# Design review: a nanobody against ADP-ribose pyrophosphatase

The target is ADP-ribose pyrophosphatase from Candidatus Woesebacteria: MQSEYNLAMKKNYIKWIRSKVGHAPIFGNHAAAVIFDNKGRILLQKRRDNKKWGLLGGHIEIGETFRETVVREVEEESGLIVGPGKLLGIYLIPPNRLFYPNGDVVVPIGVVFYCRVLKKDKSIGKSSKETLELRYFAENELPEIWNPQTEKIIKDAFKKKEAVCY

The starting nanobody, numbered sequentially like the target: EVQLVESGGGVVQPGGSLRLSCAASGFIFGIIKFYWYRQAAGIERELIASISNIRSTSYVDSVKGRFTISRDNSENTMYLQMNSLRAEDTGLYYCASLVFGPTDDELTPMYWGQGTLVTVSS

Predicted structure:
Amino acid sequence: MQSEYNLAMKKNYIKWIRSKVGHAPIFGNHAAAVIFDNKGRILLQKRRDNKKWGLLGGHIEIGETFRETVVREVEEESGLIVGPGKLLGIYLIPPNRLFYPNGDVVVPIGVVFYCRVLKKDKSIGKSSKETLELRYFAENELPEIWNPQTEKIIKDAFKKKEAVCY
Amino acid sequence: EVQLVESGGGVVQPGGSLRLSCAASGFIFGIIKFYWYRQAAGIERELIASISNIRSTSYVDSVKGRFTISRDNSENTMYLQMNSLRAEDTGLYYCASLVFGPTDDELTPMYWGQGTLVTVSS
């Protein structure tokens, strides 16, 4: 099993599928992290592309599980090493088409875990090409969220929902 | 019950090489990510390299080009090949990992090994 997955390890799956289908709609399989601090504030990232806020996470690569994706994406985006915990839910809710400026169309499927920060990686970069800022927000101070599905996820997280499926 | 055991530490001259191993044992559904940390005398433990299940690797600048991390998923083992060793590489080297085990609906903890000592001296 492990040796058969080596073929995917150095390729970005999204880049590969786009080379085959161009701008056509694809499902974007995402895993994301809900991270609260000890004051009950949620960790969000300000996106470089639209200056709006979202959860930490990203696309699943071939050969990864959902938990592996969350650990990798959170570390890459923030330098935080997180332990995934309980499933918040699986999300595919309308409006479910994202139209990017380059013409790409993505239908986002989100798998979301509650996560806890286990360690900070001070030696790996704290910002990424895609992330302008990281900040914790109280529920009553939430910023503009970049899409409705992420808004629903955040609302469900503050309600402490578990194992929802949309 | 999940345990990480490092081996391969020792005394080596500057410019020399060592290969560290970290074996994971216990009831394991999968290993999410392996990490090598280093602790020199008088400073905090620092992350120096990591490797994902898909063999994506990361290194701190001070070891890039000299150290190579790898993993053998069939043996649940991680390796650190250390070449061109320097005096500043002296320290206690720890394996750490996020492991998906029998309590998979619980928070995934970070497991730590006991450390293996690397001494680079002339």

None of these binders has been made or tested; all structures and binding effects are predictions.

## The acidic helix and the Arg116 strand

The first variant changes binder asparagine 53 to aspartate in CDR2 and leucine 107 to aspartate in CDR3. Predicted affinity falls far below that of the starting design. Originally, Asn53 hydrogen-bonds to target Glu68 and the Gly63 backbone, while Leu107 rests against target Gly83 and Arg116. The variant has no reliable pose. Repulsion between Asp53 and target Glu68 is plausible, but neither mutation is isolated.

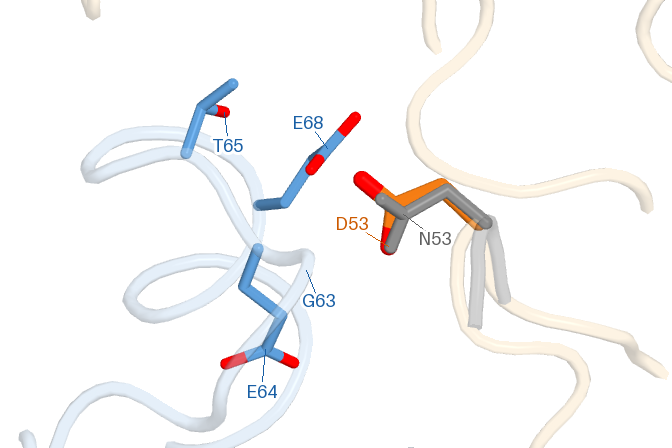
Asparagine 53 to aspartate, overlaid on the earlier pose near target Gly63 and Glu68, with the old side chain gray, the new one orange and target residues blue. Each close-up shows one of several predicted models, with close polar atoms joined by dashes; the description keeps to bonds found in a majority of the models.

Changing lysine 33 to phenylalanine in CDR1 and serine 58 to tryptophan in CDR2 is expected to make binding much weaker. Lys33 forms a salt bridge with target Glu75, whereas Ser58 only grazes target Ile124. The variant cannot be placed with confidence, so either the lost charge pair or the added bulk could be responsible.

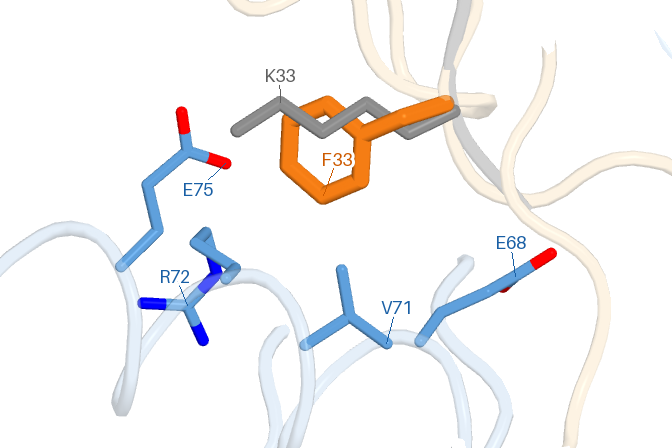
Lysine 33 to phenylalanine, overlaid on the earlier pose near target Val71 and Glu75.

With binder asparagine 53 to histidine and leucine 107 to glutamate, the interaction is predicted to be disfavoured. Again no dependable pose emerges. Histidine may fit poorly where asparagine bonds to target Glu68, but its effect cannot be separated from the glutamate's.

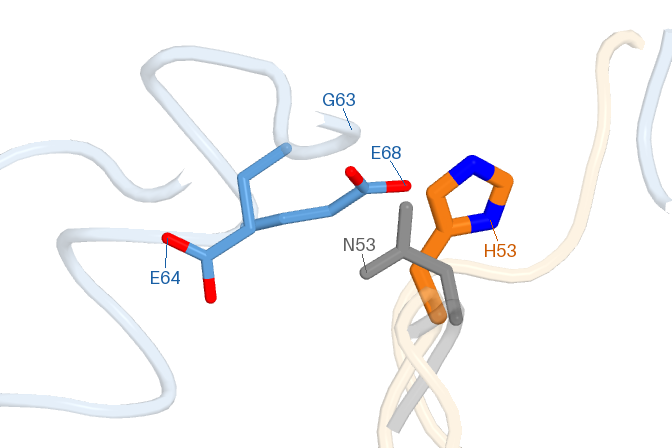
Asparagine 53 to histidine, overlaid on the earlier pose near target Gly63 and Glu68.

Against the starting design, leucine 107 to isoleucine alone raises predicted affinity. Both side chains lie against target Gly83 and Arg116, so the contacts do not explain the gain. This variant becomes the template, the best design so far and the basis for further mutations.

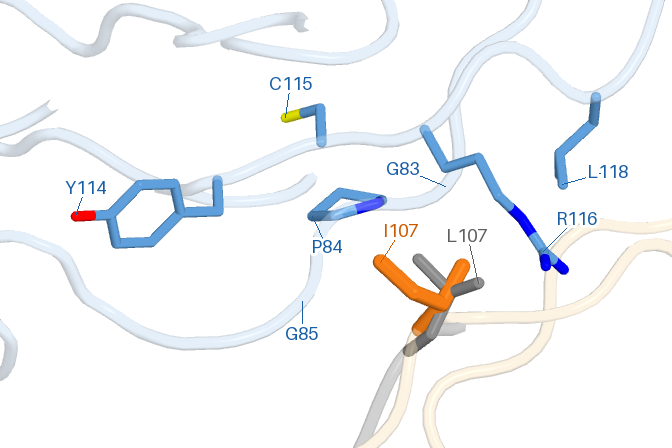
Leucine 107 to isoleucine, beside target Gly83 and Arg116.

## CDR2 and the Glu61 loop

The binder with isoleucine 54 to tyrosine in CDR2 is predicted to bind about as well as the template. Ile54 sits against target Gly63 and Glu64. Tyrosine gives up the Gly63 contact but hydrogen-bonds to target Glu64 and Arg72, apparently an even trade. Isoleucine stays.

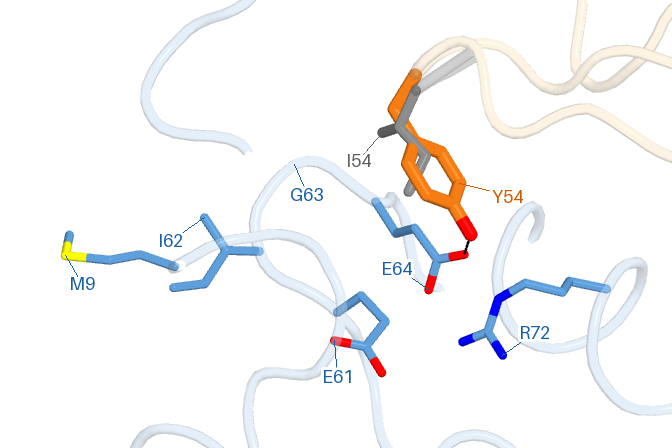
Isoleucine 54 to tyrosine, near target Gly63, Glu64 and Arg72.

For serine 56 to arginine in CDR2 with proline 109 to histidine in CDR3, the affinity prediction is an improvement. Ser56 has no lasting partner, while arginine forms a salt bridge with target Glu61 and lies against target Arg72 despite their like charges. Pro109 skims target Leu118, and histidine makes no stable contact.

Nearby, binder Thr108 gains a backbone hydrogen bond to target Arg116, Ile107 loses its packing, and Met110 leaves target Ile81. The salt bridge or an adjustment of CDR3 could explain the gain. Both mutations enter the template.

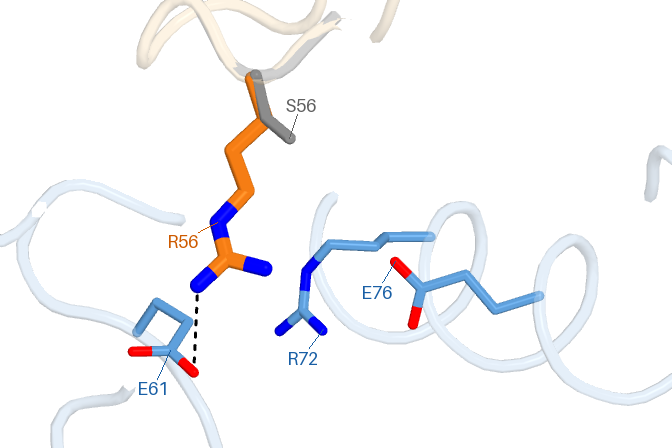
Serine 56 to arginine, among target Glu61, Arg72 and Glu76.

## The Pro84 backbone and the surface around Glu68

There is reason to expect that threonine 108 to alanine in CDR3 weakens binding. Thr108 fits against target Gly83 and Pro84 and hydrogen-bonds to the Pro84 backbone. Alanine offers only a bond between main chains at Pro84, and the bond to target Arg116 disappears. Threonine's hydroxyl and methyl groups probably help seat the loop, and it is retained.

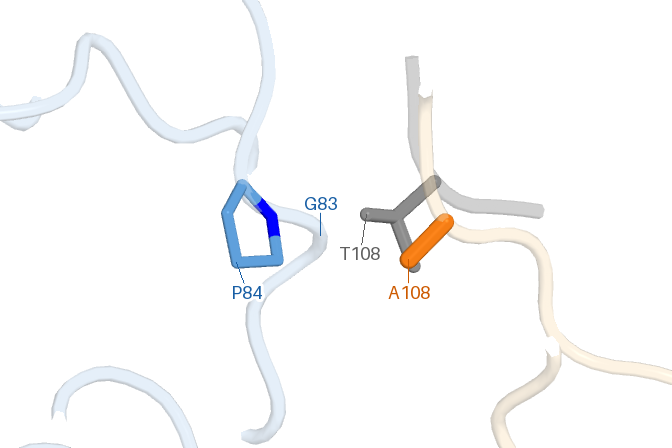
Threonine 108 to alanine, beside target Gly83 and Pro84.

When isoleucine 32 to leucine in CDR1 accompanies threonine 108 to alanine, the modelled interaction is strongly disfavoured. Ile32 contacts target Glu68 and Val71. Leucine trades Val71 for target Arg67, which binder Phe100 no longer touches. Since the alanine alone costs less, leucine appears to add a penalty, perhaps because its branching fits this helix poorly.

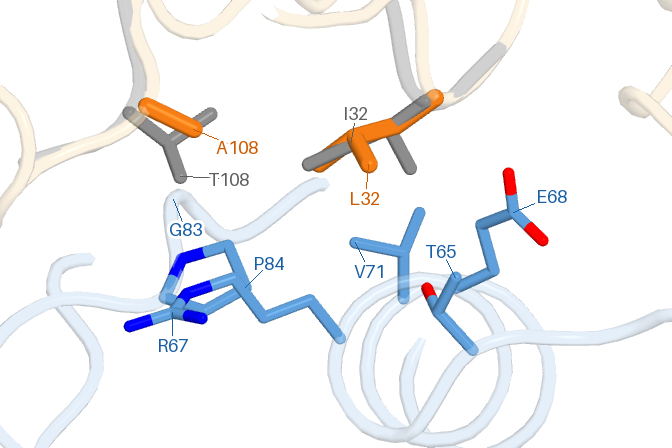
Isoleucine 32 to leucine and threonine 108 to alanine, with target Arg67, Glu68, Val71 and Pro84.

Relative to the template, isoleucine 54 to aspartate with arginine 56 to glutamine lowers computed affinity. Asp54 replaces nonpolar packing with a negative charge near target Glu64. Gln56 loses the bridge to target Glu61 and only brushes Arg72. Both make CDR2 more negative against an acidic surface, so either may contribute.

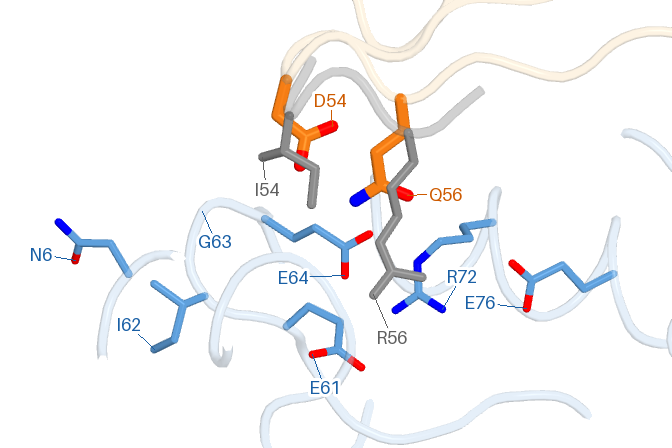
Isoleucine 54 to aspartate and arginine 56 to glutamine, near target Glu61, Glu64 and Arg72.

## The patch around Val71, Ile81 and Leu118

The binder with isoleucine 32 to tryptophan is predicted to be far weaker than the template. No trustworthy pose remains. The large ring probably cannot fit where isoleucine meets target Glu68 and Val71, consistent with the shape sensitivity that leucine suggests.

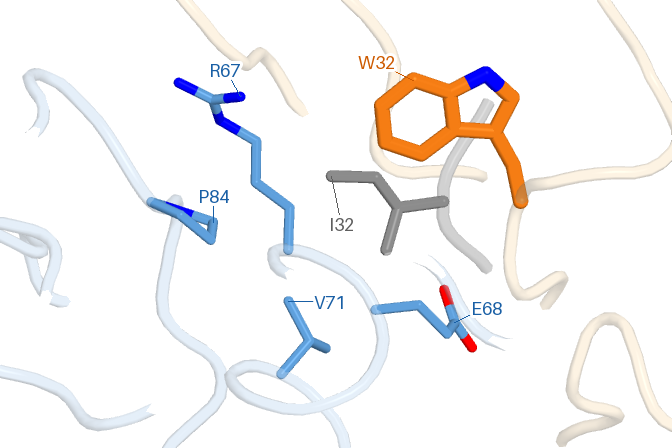
Isoleucine 32 to tryptophan, near target Arg67, Glu68 and Val71.

For leucine 98 to valine and threonine 103 to arginine, both in CDR3, predicted affinity declines. Leu98 reaches target Val71 and Ile81, while the shorter valine only skims Ile81 and Leu118. Neither residue at binder position 103 has a steady partner. Lost hydrophobic packing is the likelier cause, although the mutations are not tried separately.

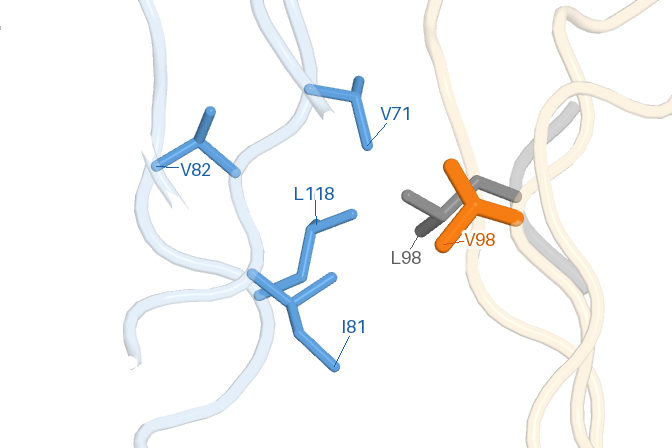
Leucine 98 to valine, with target Val71, Ile81 and Leu118.

Changing tyrosine 35 to threonine in CDR1 and arginine 56 to histidine is expected to weaken binding greatly. Tyr35 hydrogen-bonds to target Glu75 and leans on Ile81, and threonine keeps neither contact. His56 touches target Lys11 and Arg72 but lacks the Glu61 salt bridge. Both losses may matter.

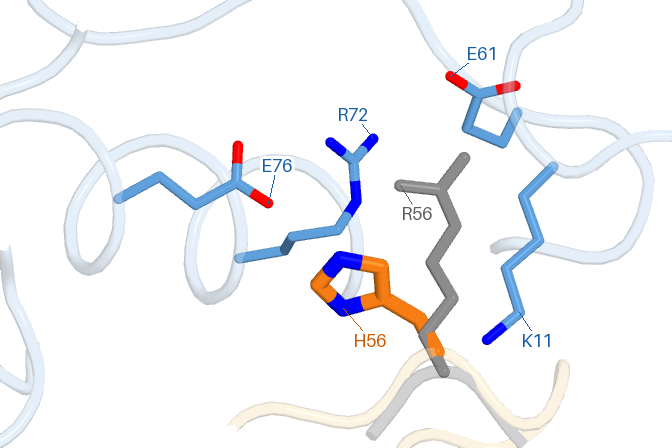
Arginine 56 to histidine, near target Lys11, Glu61 and Arg72.

With tyrosine 35 to lysine and, in CDR3, phenylalanine 100 to tyrosine, binding is predicted to be heavily disfavoured. Lys35 forms a salt bridge with target Glu75 and still meets Ile81, while either ring at position 100 lies against target Arg67. Binder Thr108 loses a hydrogen bond to the target Pro84 backbone, but the contacts do not readily explain so large a drop.

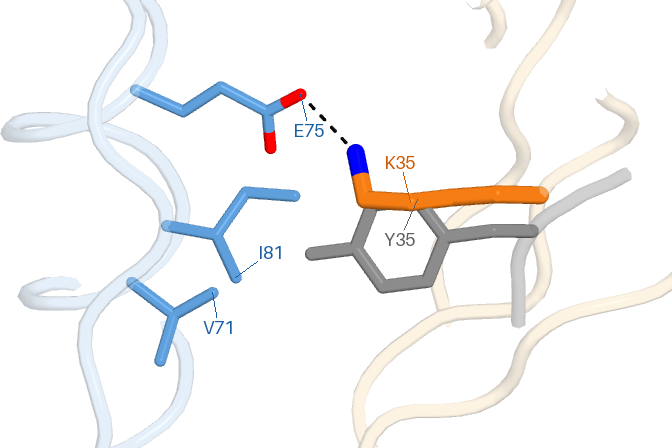
Tyrosine 35 to lysine, beside target Glu75 and Ile81.

With the template as baseline, methionine 110 to valine in CDR3 lowers predicted affinity. Methionine lies against target Lys119, whereas valine makes only glancing contact with Leu118. The longer, flexible side chain seems better able to reach the target, and it stays.

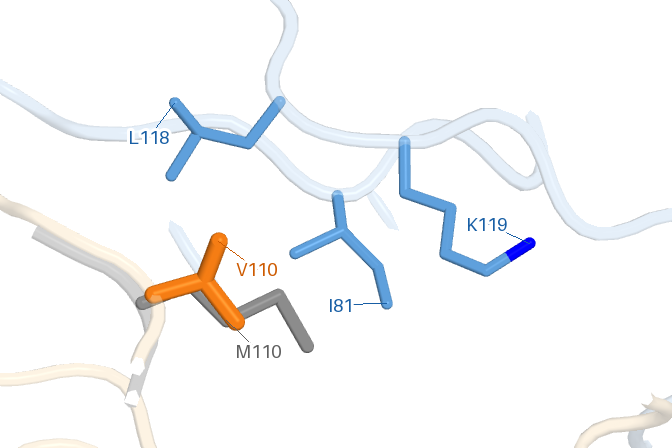
Methionine 110 to valine, near target Ile81, Leu118 and Lys119.

## The charged sites at Glu68, Lys86 and Arg116

The binder with glycine 30 to arginine in CDR1 and asparagine 53 to serine is predicted to bind more strongly than the template. Gly30 has no stable contact, while arginine lies along target Thr65 and Glu68 and forms a salt bridge with the latter. Ser53 keeps the hydrogen bond to Glu68, and its small size may leave room for the arginine. Binder Met110 also gains packing against target Ile81 and Leu118. Both mutations are carried forward, their separate contributions unknown.

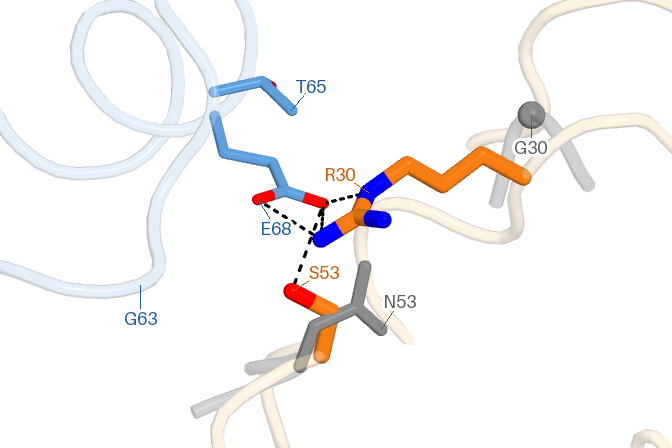
Glycine 30 to arginine and asparagine 53 to serine, around target Thr65 and Glu68.

For glutamate 106 to aspartate and isoleucine 107 to glutamate in CDR3, computed affinity improves on the template. The old residues only brush the target around Pro84 and Gly85. Now Asp106 forms a salt bridge with target Lys86, and Glu107 with target Arg116, which plausibly explains the gain. Both are kept. Glu107 also appears in the earlier, poorer variant with His53, so that decline may reflect the histidine or the different surrounding sequence.

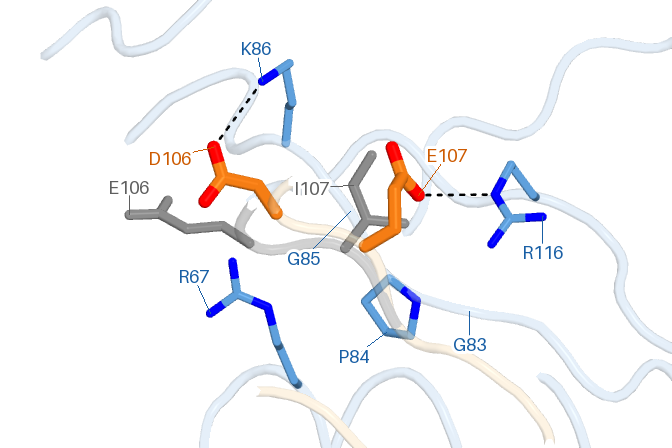
Glutamate 106 to aspartate and isoleucine 107 to glutamate, beside target Lys86 and Arg116.

## The whole interface

The best design carries Arg30, Ser53, Arg56, Asp106, Glu107 and His109. It has a confidently modelled interface and is predicted to bind far better than the start.

Its sequence is: EVQLVESGGGVVQPGGSLRLSCAASGFIFRIIKFYWYRQAAGIERELIASISSIRRTSYVDSVKGRFTISRDNSENTMYLQMNSLRAEDTGLYYCASLVFGPTDDDETHMYWGQGTLVTVSS

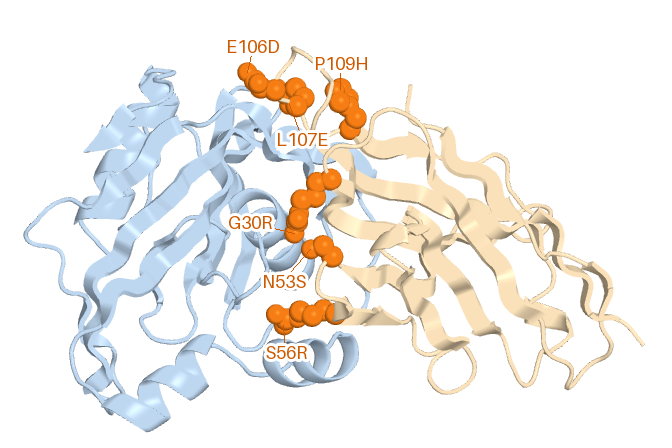
The final complex, with the target pale blue, the binder pale orange and side chains that differ from the start as orange spheres.

The predictions favour matching charge region by region. Binder Arg30, Lys33 and Arg56 face the target's acidic surface, pairing in the final model with Glu68, Glu75 and Glu76, which replaces Glu61 as the partner of Arg56. Binder Asp106 and Glu107 meet the target's basic Lys86 and Arg116.

Elsewhere they favour close fit: aliphatic Ile32 and Leu98 against target Val71, a long Met110 across target Ile81, Leu118 and Lys119, and Tyr35 linking target Glu75 and Ile81. Threonine suits binder position 108 at the target's Pro84 backbone. Position 53 suits a small, neutral hydrogen bonder, and position 54 accepts isoleucine or tyrosine.

They argue against enlarging or rebranching binder residue 32 and against shortening 108 or 110. On the weaker evidence of paired mutations, they also discourage acids at 53 or 54, a shorter side chain at 98, and replacing Lys33, Tyr35 or Arg56.